The target is CesT, the Tir chaperone protein, from Variovorax; the sequence used may be only one domain of it. Its site is a largely hydrophobic patch of helices and strands, with a loop and several charged residues alongside. The binder is an antibody Fv.

Target sequence: MSEARSPWREQFIDLALELRRQAGKPAASFQDAPDAPIGMKFHLDGVLFQVTHLDGTGTAADRFLLRCHFGPMPADQMDDALEQALSLNLGMARSGSGVLGIDESLDHLVYSCFVSLRGATHENISEALGDLARLAHEWRAAHAVTLH

Starting design: VH: DVQLQESGPSLVKPSQTLSLTCSVTGDSIDSRQLSWIRKFPGNRLEYMGYVLTGFFEVYNPSLKSRISITRDTSKNQYYLDLNSVTTEDTATYYCANIYDFYWGQGTLVTVSA VL: DIVLTQSPATLSVTPGNSVSLSCRASQSVSNNLHWYQQKSHESPRLLIKAASTLESGIPSRFSGSGSGTDFTLSINSVETEDFGMYFCQQKNFLRVTFGGGTKLEIK

Predicted complex (target, then binder):
Amino acid sequence: MSEARSPWREQFIDLALELRRQAGKPAASFQDAPDAPIGMKFHLDGVLFQVTHLDGTGTAADRFLLRCHFGPMPADQMDDALEQALSLNLGMARSGSGVLGIDESLDHLVYSCFVSLRGATHENISEALGDLARLAHEWRAAHAVTLH
Amino acid sequence: DVQLQESGPSLVKPSQTLSLTCSVTGDSIDSRQLSWIRKFPGNRLEYMGYVLTGFFEVYNPSLKSRISITRDTSKNQYYLDLNSVTTEDTATYYCANIYDFYWGQGTLVTVSA
Amino acid sequence: DIVLTQSPATLSVTPGNSVSLSCRASQSVSNNLHWYQQKSHESPRLLIKAASTLESGIPSRFSGSGSGTDFTLSINSVETEDFGMYFCQQKNFLRVTFGGGTKLEIK
Repeated sequence: MSEARSPWREQFIDLALELRRQAGKPAASFQDAPDAPIGMKFHLDGVLFQVTHLDGTGTAADRFLLRCHFGPMPADQMDDALEQALSLNLGMARSGSGVLGIDESLDHLVYSCFVSLRGATHENISEALGDLARLAHEWRAAHAVTLH
Repeated sequence: DVQLQESGPSLVKPSQTLSLTCSVTGDSIDSRQLSWIRKFPGNRLEYMGYVLTGFFEVYNPSLKSRISITRDTSKNQYYLDLNSVTTEDTATYYCANIYDFYWGQGTLVTVSA
Repeated sequence: DIVLTQSPATLSVTPGNSVSLSCRASQSVSNNLHWYQQKSHESPRLLIKAASTLESGIPSRFSGSGSGTDFTLSINSVETEDFGMYFCQQKNFLRVTFGGGTKLEIK
């Protein structure tokens, strides 16, 4: 059967290019392998985001993975930060909304979730990213962490 | 300008579910986040929970599993449900955006037989 | 849990005099401490954010100071419209607590 891009992969690419444009980045193209992950990283208000479309042909093609880096794990408050993250994860399990975890390469607290492409627009995604960036800044302030 | 308005019953019997609505209106209806806060007789304030629609749902542990906050996107309304109420749940209930510091007017709910 | 202890519970003052209201946190909240005024039958009104930043539209007779665990709201030359309840509030990421409040009343 055809291995052309799904409508969902096309929608993700359009969204990602618009988010890239708003971040002030030059236009770009994605490598066109329909069954391979594609994605990008960008900053919004000093907060690192990553969006990834994992499988353009599978049953999860209607969603993308969003990662929001809250910031470095606070070495002098590690127990409190871990306990808070675990408690939040338990609460979020009711809604199925996402998970807090540690990115091993950066030692960051990272919020990770799937976002539906059904009804996704540049406007509503940008608003959600802005809200997540505010939460990241609140977390940094609460733990007195700064980025290098 | 964003406006928040609470509505719902003013009297609820013990053991029932308290259900309140927060309606969001104004120039920008982009708030995907909402908190519920209550003020008891005697002026003590209690933070009840926070929702960022689609991402976070966080509740005060003192309310355990009795609380839920949900949204109807077609109506731009948020709902508070508090199960198994007692007279200790009598309070003025506020919806608020704690990041932009907007508060609703508040609605008094009395729990009595 | 971070406990905010406000003192005094009630403060009686003659208009024209200056007052200070205390908020003490059980652990450091850095500068994530906010002050609200609430008059009878009204919603809380933000006065000071981030310990010391005066909110737009709030008279300059209000000021905030402190960091870490000890915070002060000061009102220079109290006016009759200043009477009411005052609350401090902290936010540790998604955990929010309020102080017990100080009632400012006419002497």

All structures and binding effects described here are computed predictions, not measurements. Numbering runs sequentially along each chain, without an antibody scheme. Binder residues are marked heavy or light, and unmarked residues are the target's. Each trial modifies the incumbent, the best design so far, and is compared with it.

Trial 1 makes three replacements: heavy E to I at position 57, against S95; heavy Y to V at position 99, against L135 and E138; and light N to H at position 32, which grazes A141 and A142. The set is predicted to be advantageous and becomes the incumbent. Heavy I57 keeps S95, heavy V99 meets R134, and light H32 rests on A141. Heavy D30 no longer sits near E127, which may relieve repulsion between the two acids.

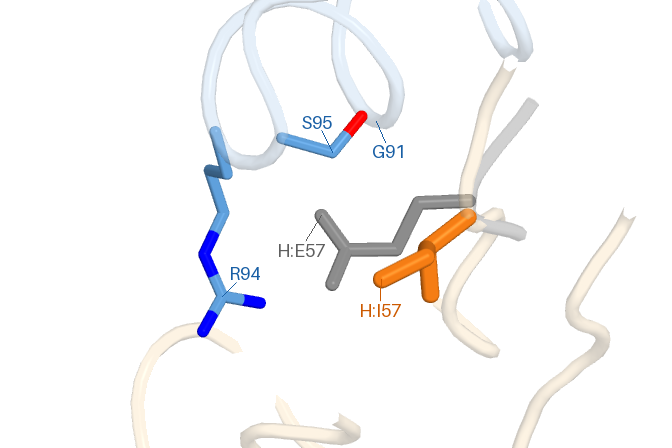
Heavy E to I at position 57 near G91, R94 and S95, with the old side chain gray, the new one orange and target residues blue. The close-ups each come from a single predicted structure, whose polar contacts are dashed; the text counts only contacts that most of the models share.

Trial 2 changes heavy Q to G at position 33, in faint contact with R134, and light N to R at position 92, hydrogen-bonded to Q84. The pair ranks far lower, and no reliable pose emerges. Losing the short amide that bonds to Q84 is one possible cause.

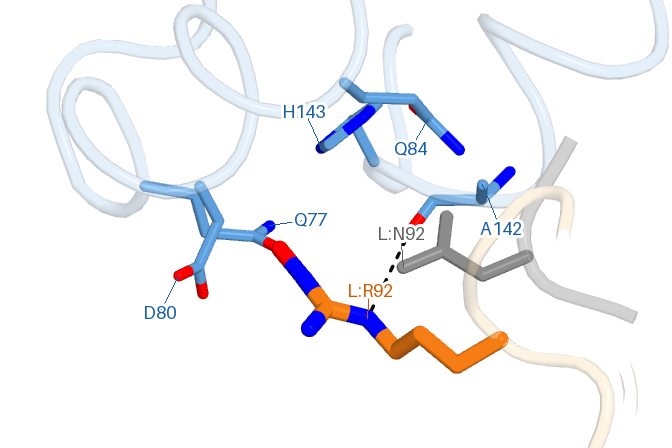
Light N to R at position 92, with D80, Q84 and H143.

Trial 3 combines heavy V to K at position 99, against R134; light H to Y at position 32, against A141; and light R to N at position 95, which brushes E83 and Q84. It ranks higher, and all three carry forward. Heavy K99 lies against E138, light Y32 only skims A141, and light N95 has no lasting contact. Heavy Q33 gains a hydrogen bond to E138, while heavy D100 loses its salt bridge to R134. Lysine and an amide plausibly suit the acidic E138.

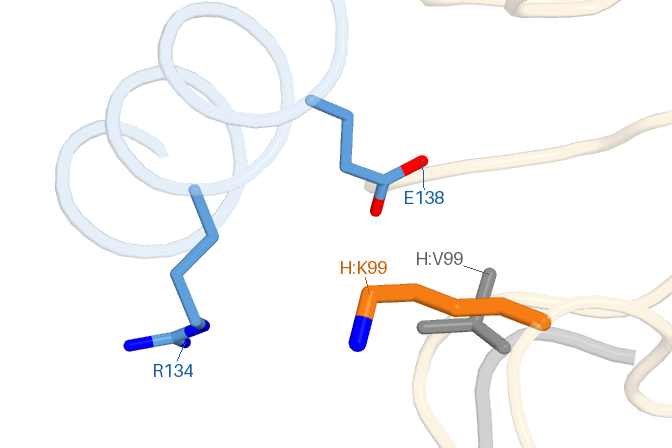
Heavy V to K at position 99, with R134 and E138.

Trial 4 tries heavy L to W at position 52, which touches D131 and L135, and light L to F at position 94, which touches L88. This is predicted to be severely damaging. The model cannot place the antibody with confidence, perhaps because one or both rings crowd a space that fits leucine.

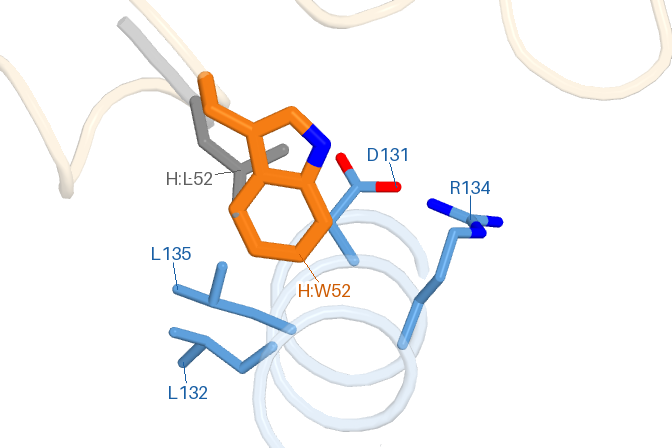
Heavy L to W at position 52, with D131, L132 and L135.

Trial 5 alters the heavy chain: R to Q at position 32, salt-bridged to E127 and D131; F to L at position 56, against M92, Y111 and L135; and I to L at position 57, whose backbone bonds to S95 and S97. The variant ranks far lower, with an uncertain pose. Glutamine cannot form salt bridges, though either leucine may also be responsible.

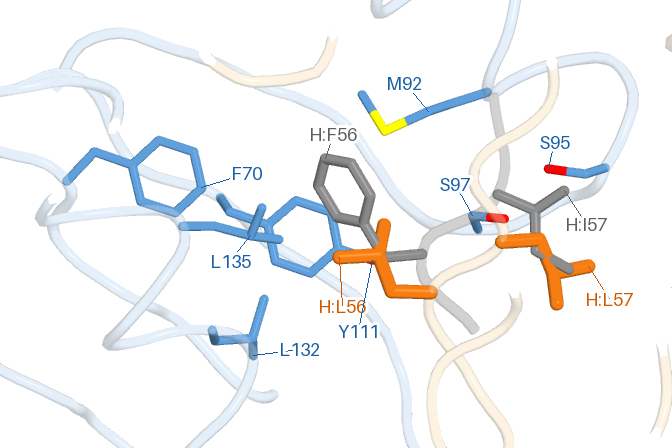
Heavy F to L at position 56 and I to L at position 57, with M92, S95, S97 and Y111.

Trial 6 changes heavy F to Y at position 56, in that same patch; heavy Y to F at position 59, which touches S95 and bonds backbone to backbone with G91; and light F to Y at position 93, surrounded by F70, Q84, L88, L135, E138 and W139. The exchange is predicted to be very damaging and yields no dependable complex. Burying new hydroxyls among mostly nonpolar neighbours may be costly.

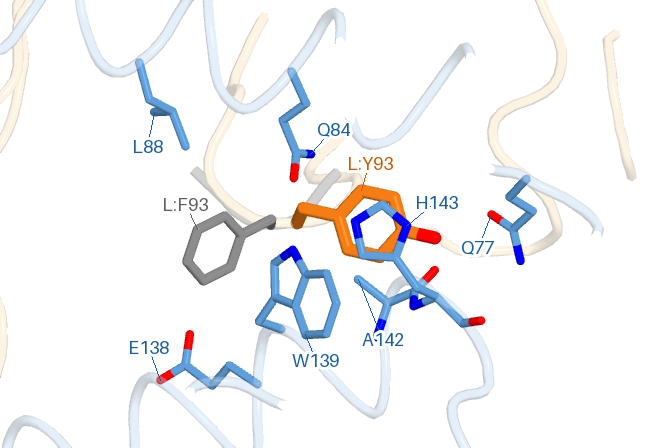
Light F to Y at position 93, laid onto the earlier design's pose, with Q84, L88 and W139.

Trial 7 pairs heavy F to M at position 56, still against M92, Y111 and L135, with light N to L at position 95, which lacks a stable partner. The pair ranks higher and is adopted. Heavy M56 gives up L135 but adds a backbone hydrogen bond to Y111. Light L95 reaches Q84 and L88, and this added nonpolar contact may explain the gain.

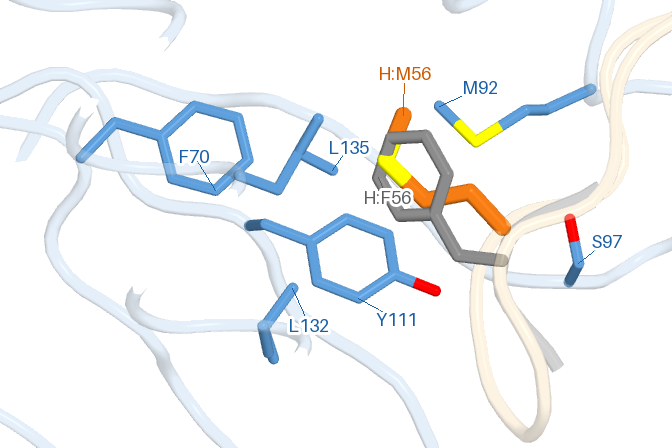
Heavy F to M at position 56, with M92, Y111 and L135.

Trial 8 brings heavy D to G at position 30, which grazes R134; light Y to H at position 32, which grazes A141 and A142; and light F to V at position 93, in its pocket by W139. It ranks far lower. Heavy G30 loses contact and light H32 stays marginal. Light V93 keeps L135, E138 and W139 but misses F70, Q84 and L88, suggesting that valine underfills the pocket.

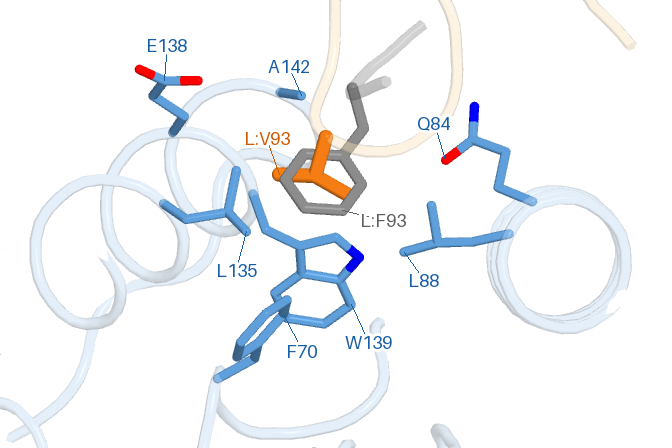
Light F to V at position 93, with F70, L88, L135 and W139.

Trial 9 makes heavy I to S at position 57, along S95 and S97; light K to N at position 91, salt-bridged to E138; and light F to K at position 93, in the pocket. Together they are predicted to be highly damaging, and the binding mode is unresolved. Removing the salt bridge and putting a charge among hydrophobic residues could both hurt.

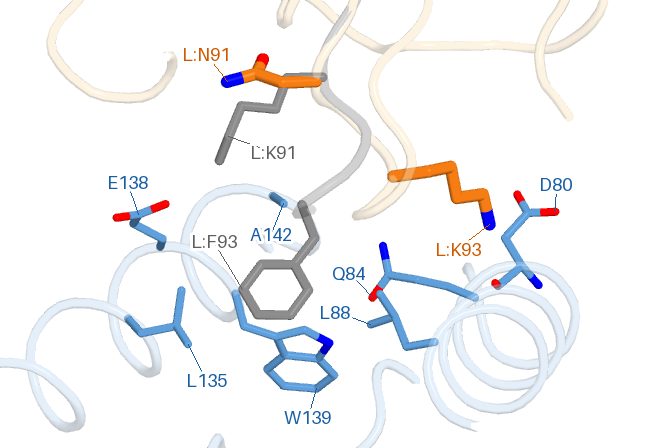
Light F to K at position 93 and K to N at position 91, laid onto the earlier design's pose, with L88, E138 and W139.

Trial 10 tests heavy V to L at position 58, against G91 and M92; light Y to H at position 32, at the rim by A141 and A142; and light F to I at position 93, in the pocket. The result ranks far lower, without a trustworthy pose. Isoleucine is hydrophobic but may be a poor substitute for a broad, flat ring.

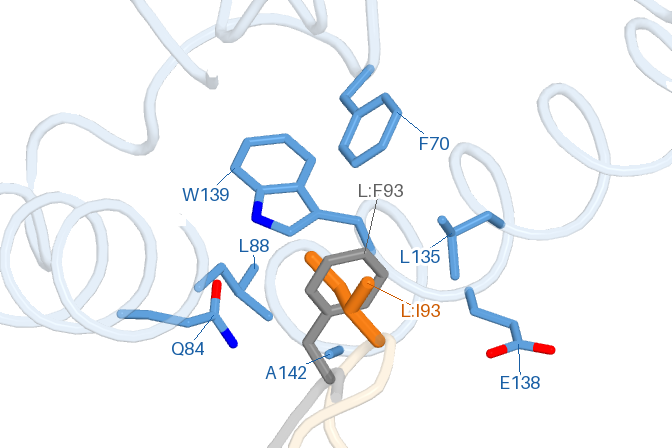
Light F to I at position 93, with F70, L88 and W139.

Trial 11 changes heavy I to R at position 29, against R134; heavy D to G at position 30, just touching R134; and heavy V to F at position 58, against G91 and M92. These are predicted to be strongly damaging. Heavy R29 and heavy G30 hold no contact, while heavy F58 adds L88. Heavy L52 loses L135 and heavy F55 trades Y111 for V115, so the larger ring may shift CDR-H2.

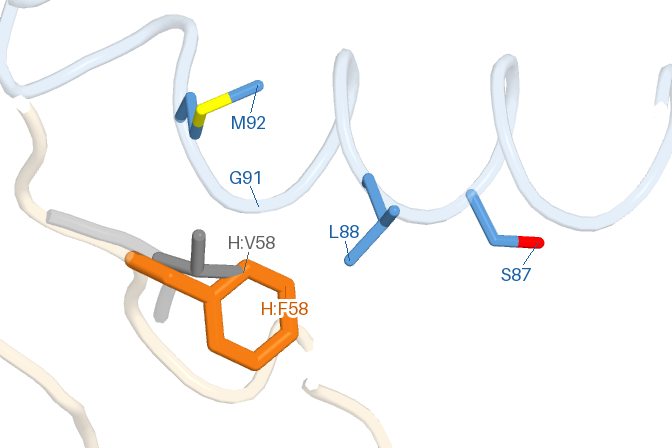
Heavy V to F at position 58, with L88, G91 and M92.

Trial 12 involves heavy D to E at position 30, which brushes R134; heavy S to R at position 31, which has no partner; and light Y to I at position 32, which brushes A141 and A142. It ranks far lower. Heavy R31 only skims E127, the other two lose touch, and heavy L52 leaves L132. The contacts do not clearly explain so large a drop.

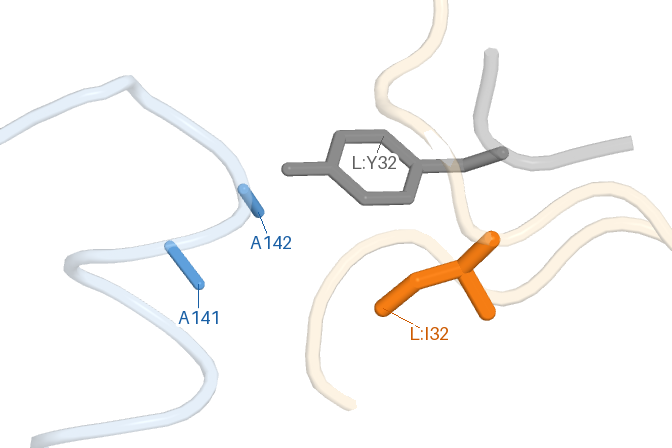
Light Y to I at position 32, with A141 and A142.

Trial 13 makes heavy I to R at position 29, against R134; heavy G to Q at position 54, free of the target; and heavy M to F at position 56, against M92 and Y111. The combination is predicted to be advantageous and becomes the incumbent. Heavy R29 has no lasting contact and heavy Q54 grazes A128. The restored heavy F56 adds L132 and L135, and heavy R71 gains a salt bridge to D131; either could help. Heavy R29 is evidently not enough by itself to spoil a design.

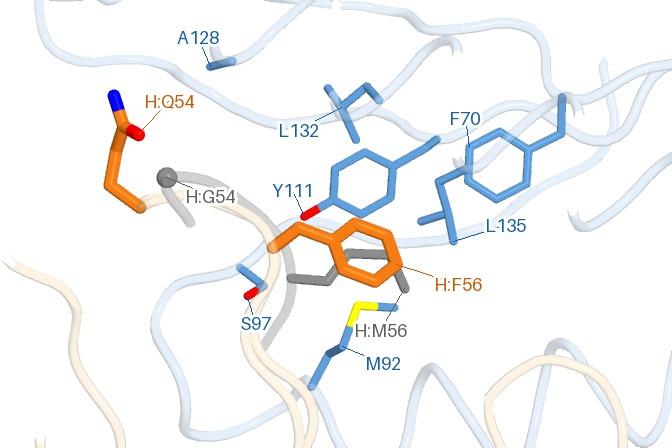
Heavy M to F at position 56 and G to Q at position 54, with M92, Y111, A128 and L132.

Trial 14 pairs heavy V to L at position 58, against G91 and M92, with light L to S at position 94, against L88 and L135. The pair ranks lower. Heavy L58 swaps M92 for L88, and light S94 hardly reaches either leucine, probably weakening the nonpolar packing.

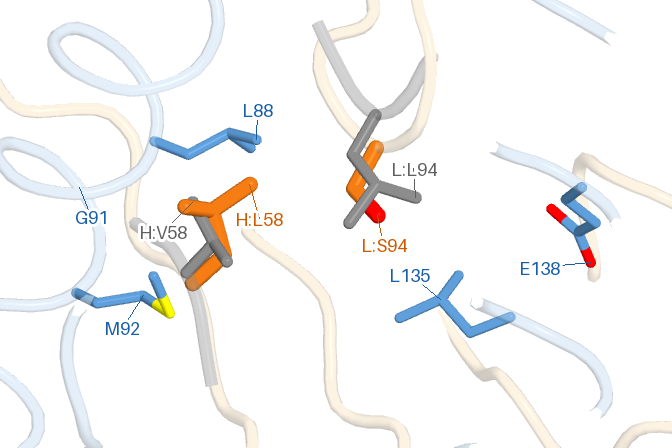
Heavy V to L at position 58 and light L to S at position 94, with L88, M92 and L135.

Trial 15 changes heavy F to D at position 56, against M92, Y111, L132 and L135; heavy V to I at position 58, against G91 and M92; and heavy Y to E at position 59, beside G91, R94 and S95. Severe damage is predicted, and no convincing pose remains. A carboxylate in the hydrophobic patch is a likely contributor.

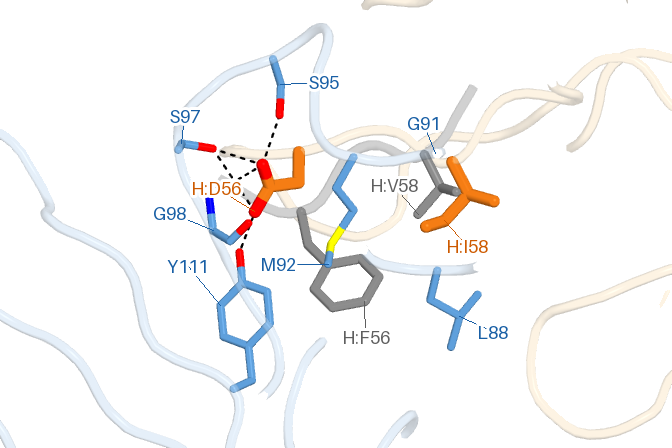
Heavy F to D at position 56 and V to I at position 58, with G91, M92 and Y111.

Trial 16 alters the light chain: N to Y at position 31, away from the target; F to L at position 93, in the pocket; and L to R at position 95, against Q84, S87 and L88. It ranks far lower, and its placement is uncertain. Arginine occupies light position 95 in the starting design, so suspicion falls more on the lost phenylalanine.

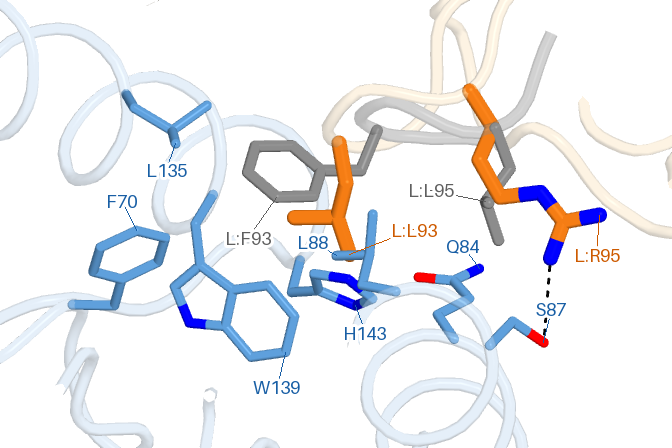
Light F to L at position 93 and L to R at position 95, with Q84, L88 and W139.

The best design comes from trial 13. It has a confidently predicted interface and ranks far higher than the start, from which it differs by heavy R29, Q54, I57 and K99 and light Y32 and L95.

Final design: VH: DVQLQESGPSLVKPSQTLSLTCSVTGDSRDSRQLSWIRKFPGNRLEYMGYVLTQFFIVYNPSLKSRISITRDTSKNQYYLDLNSVTTEDTATYYCANIKDFYWGQGTLVTVSA VL: DIVLTQSPATLSVTPGNSVSLSCRASQSVSNYLHWYQQKSHESPRLLIKAASTLESGIPSRFSGSGSGTDFTLSINSVETEDFGMYFCQQKNFLLVTFGGGTKLEIK

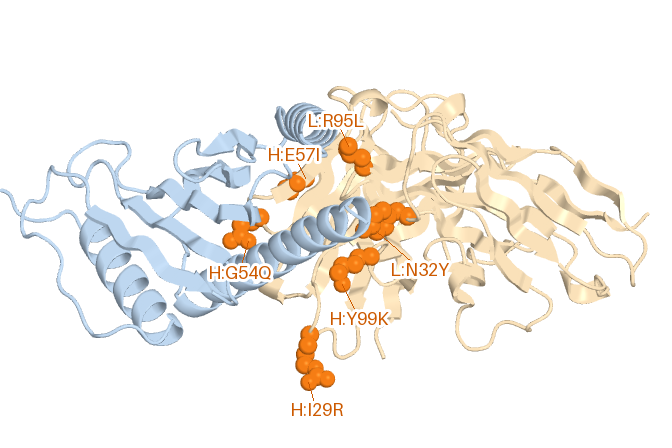
The final complex, with the target pale blue, the binder pale orange and side chains that differ from the start as orange spheres.

The predictions favor an interface carried by CDR-H2 and CDR-L3, although the replacements come in groups, so individual preferences are inferred. Light position 93 wants phenylalanine among F70, L88, L135 and W139; every variant without it ranks far lower. Heavy F55, never varied, covers L66, C113, V115 and L132. Heavy position 56 suits phenylalanine or methionine against M92 and Y111. Medium-sized nonpolar side chains fit around these: heavy L52, heavy I57, heavy V58, and leucines at light positions 94 and 95.

At the edges, the predictions favor complementary polar groups: heavy R32 and R71 by the E127–D131 stretch, heavy Q33, heavy K99 and light K91 by E138, and light N92 by Q84. They argue against charges or hydroxyls in the hydrophobic patches, extra bulk at heavy positions 52 and 58, and giving up the salt bridges of heavy R32 and light K91.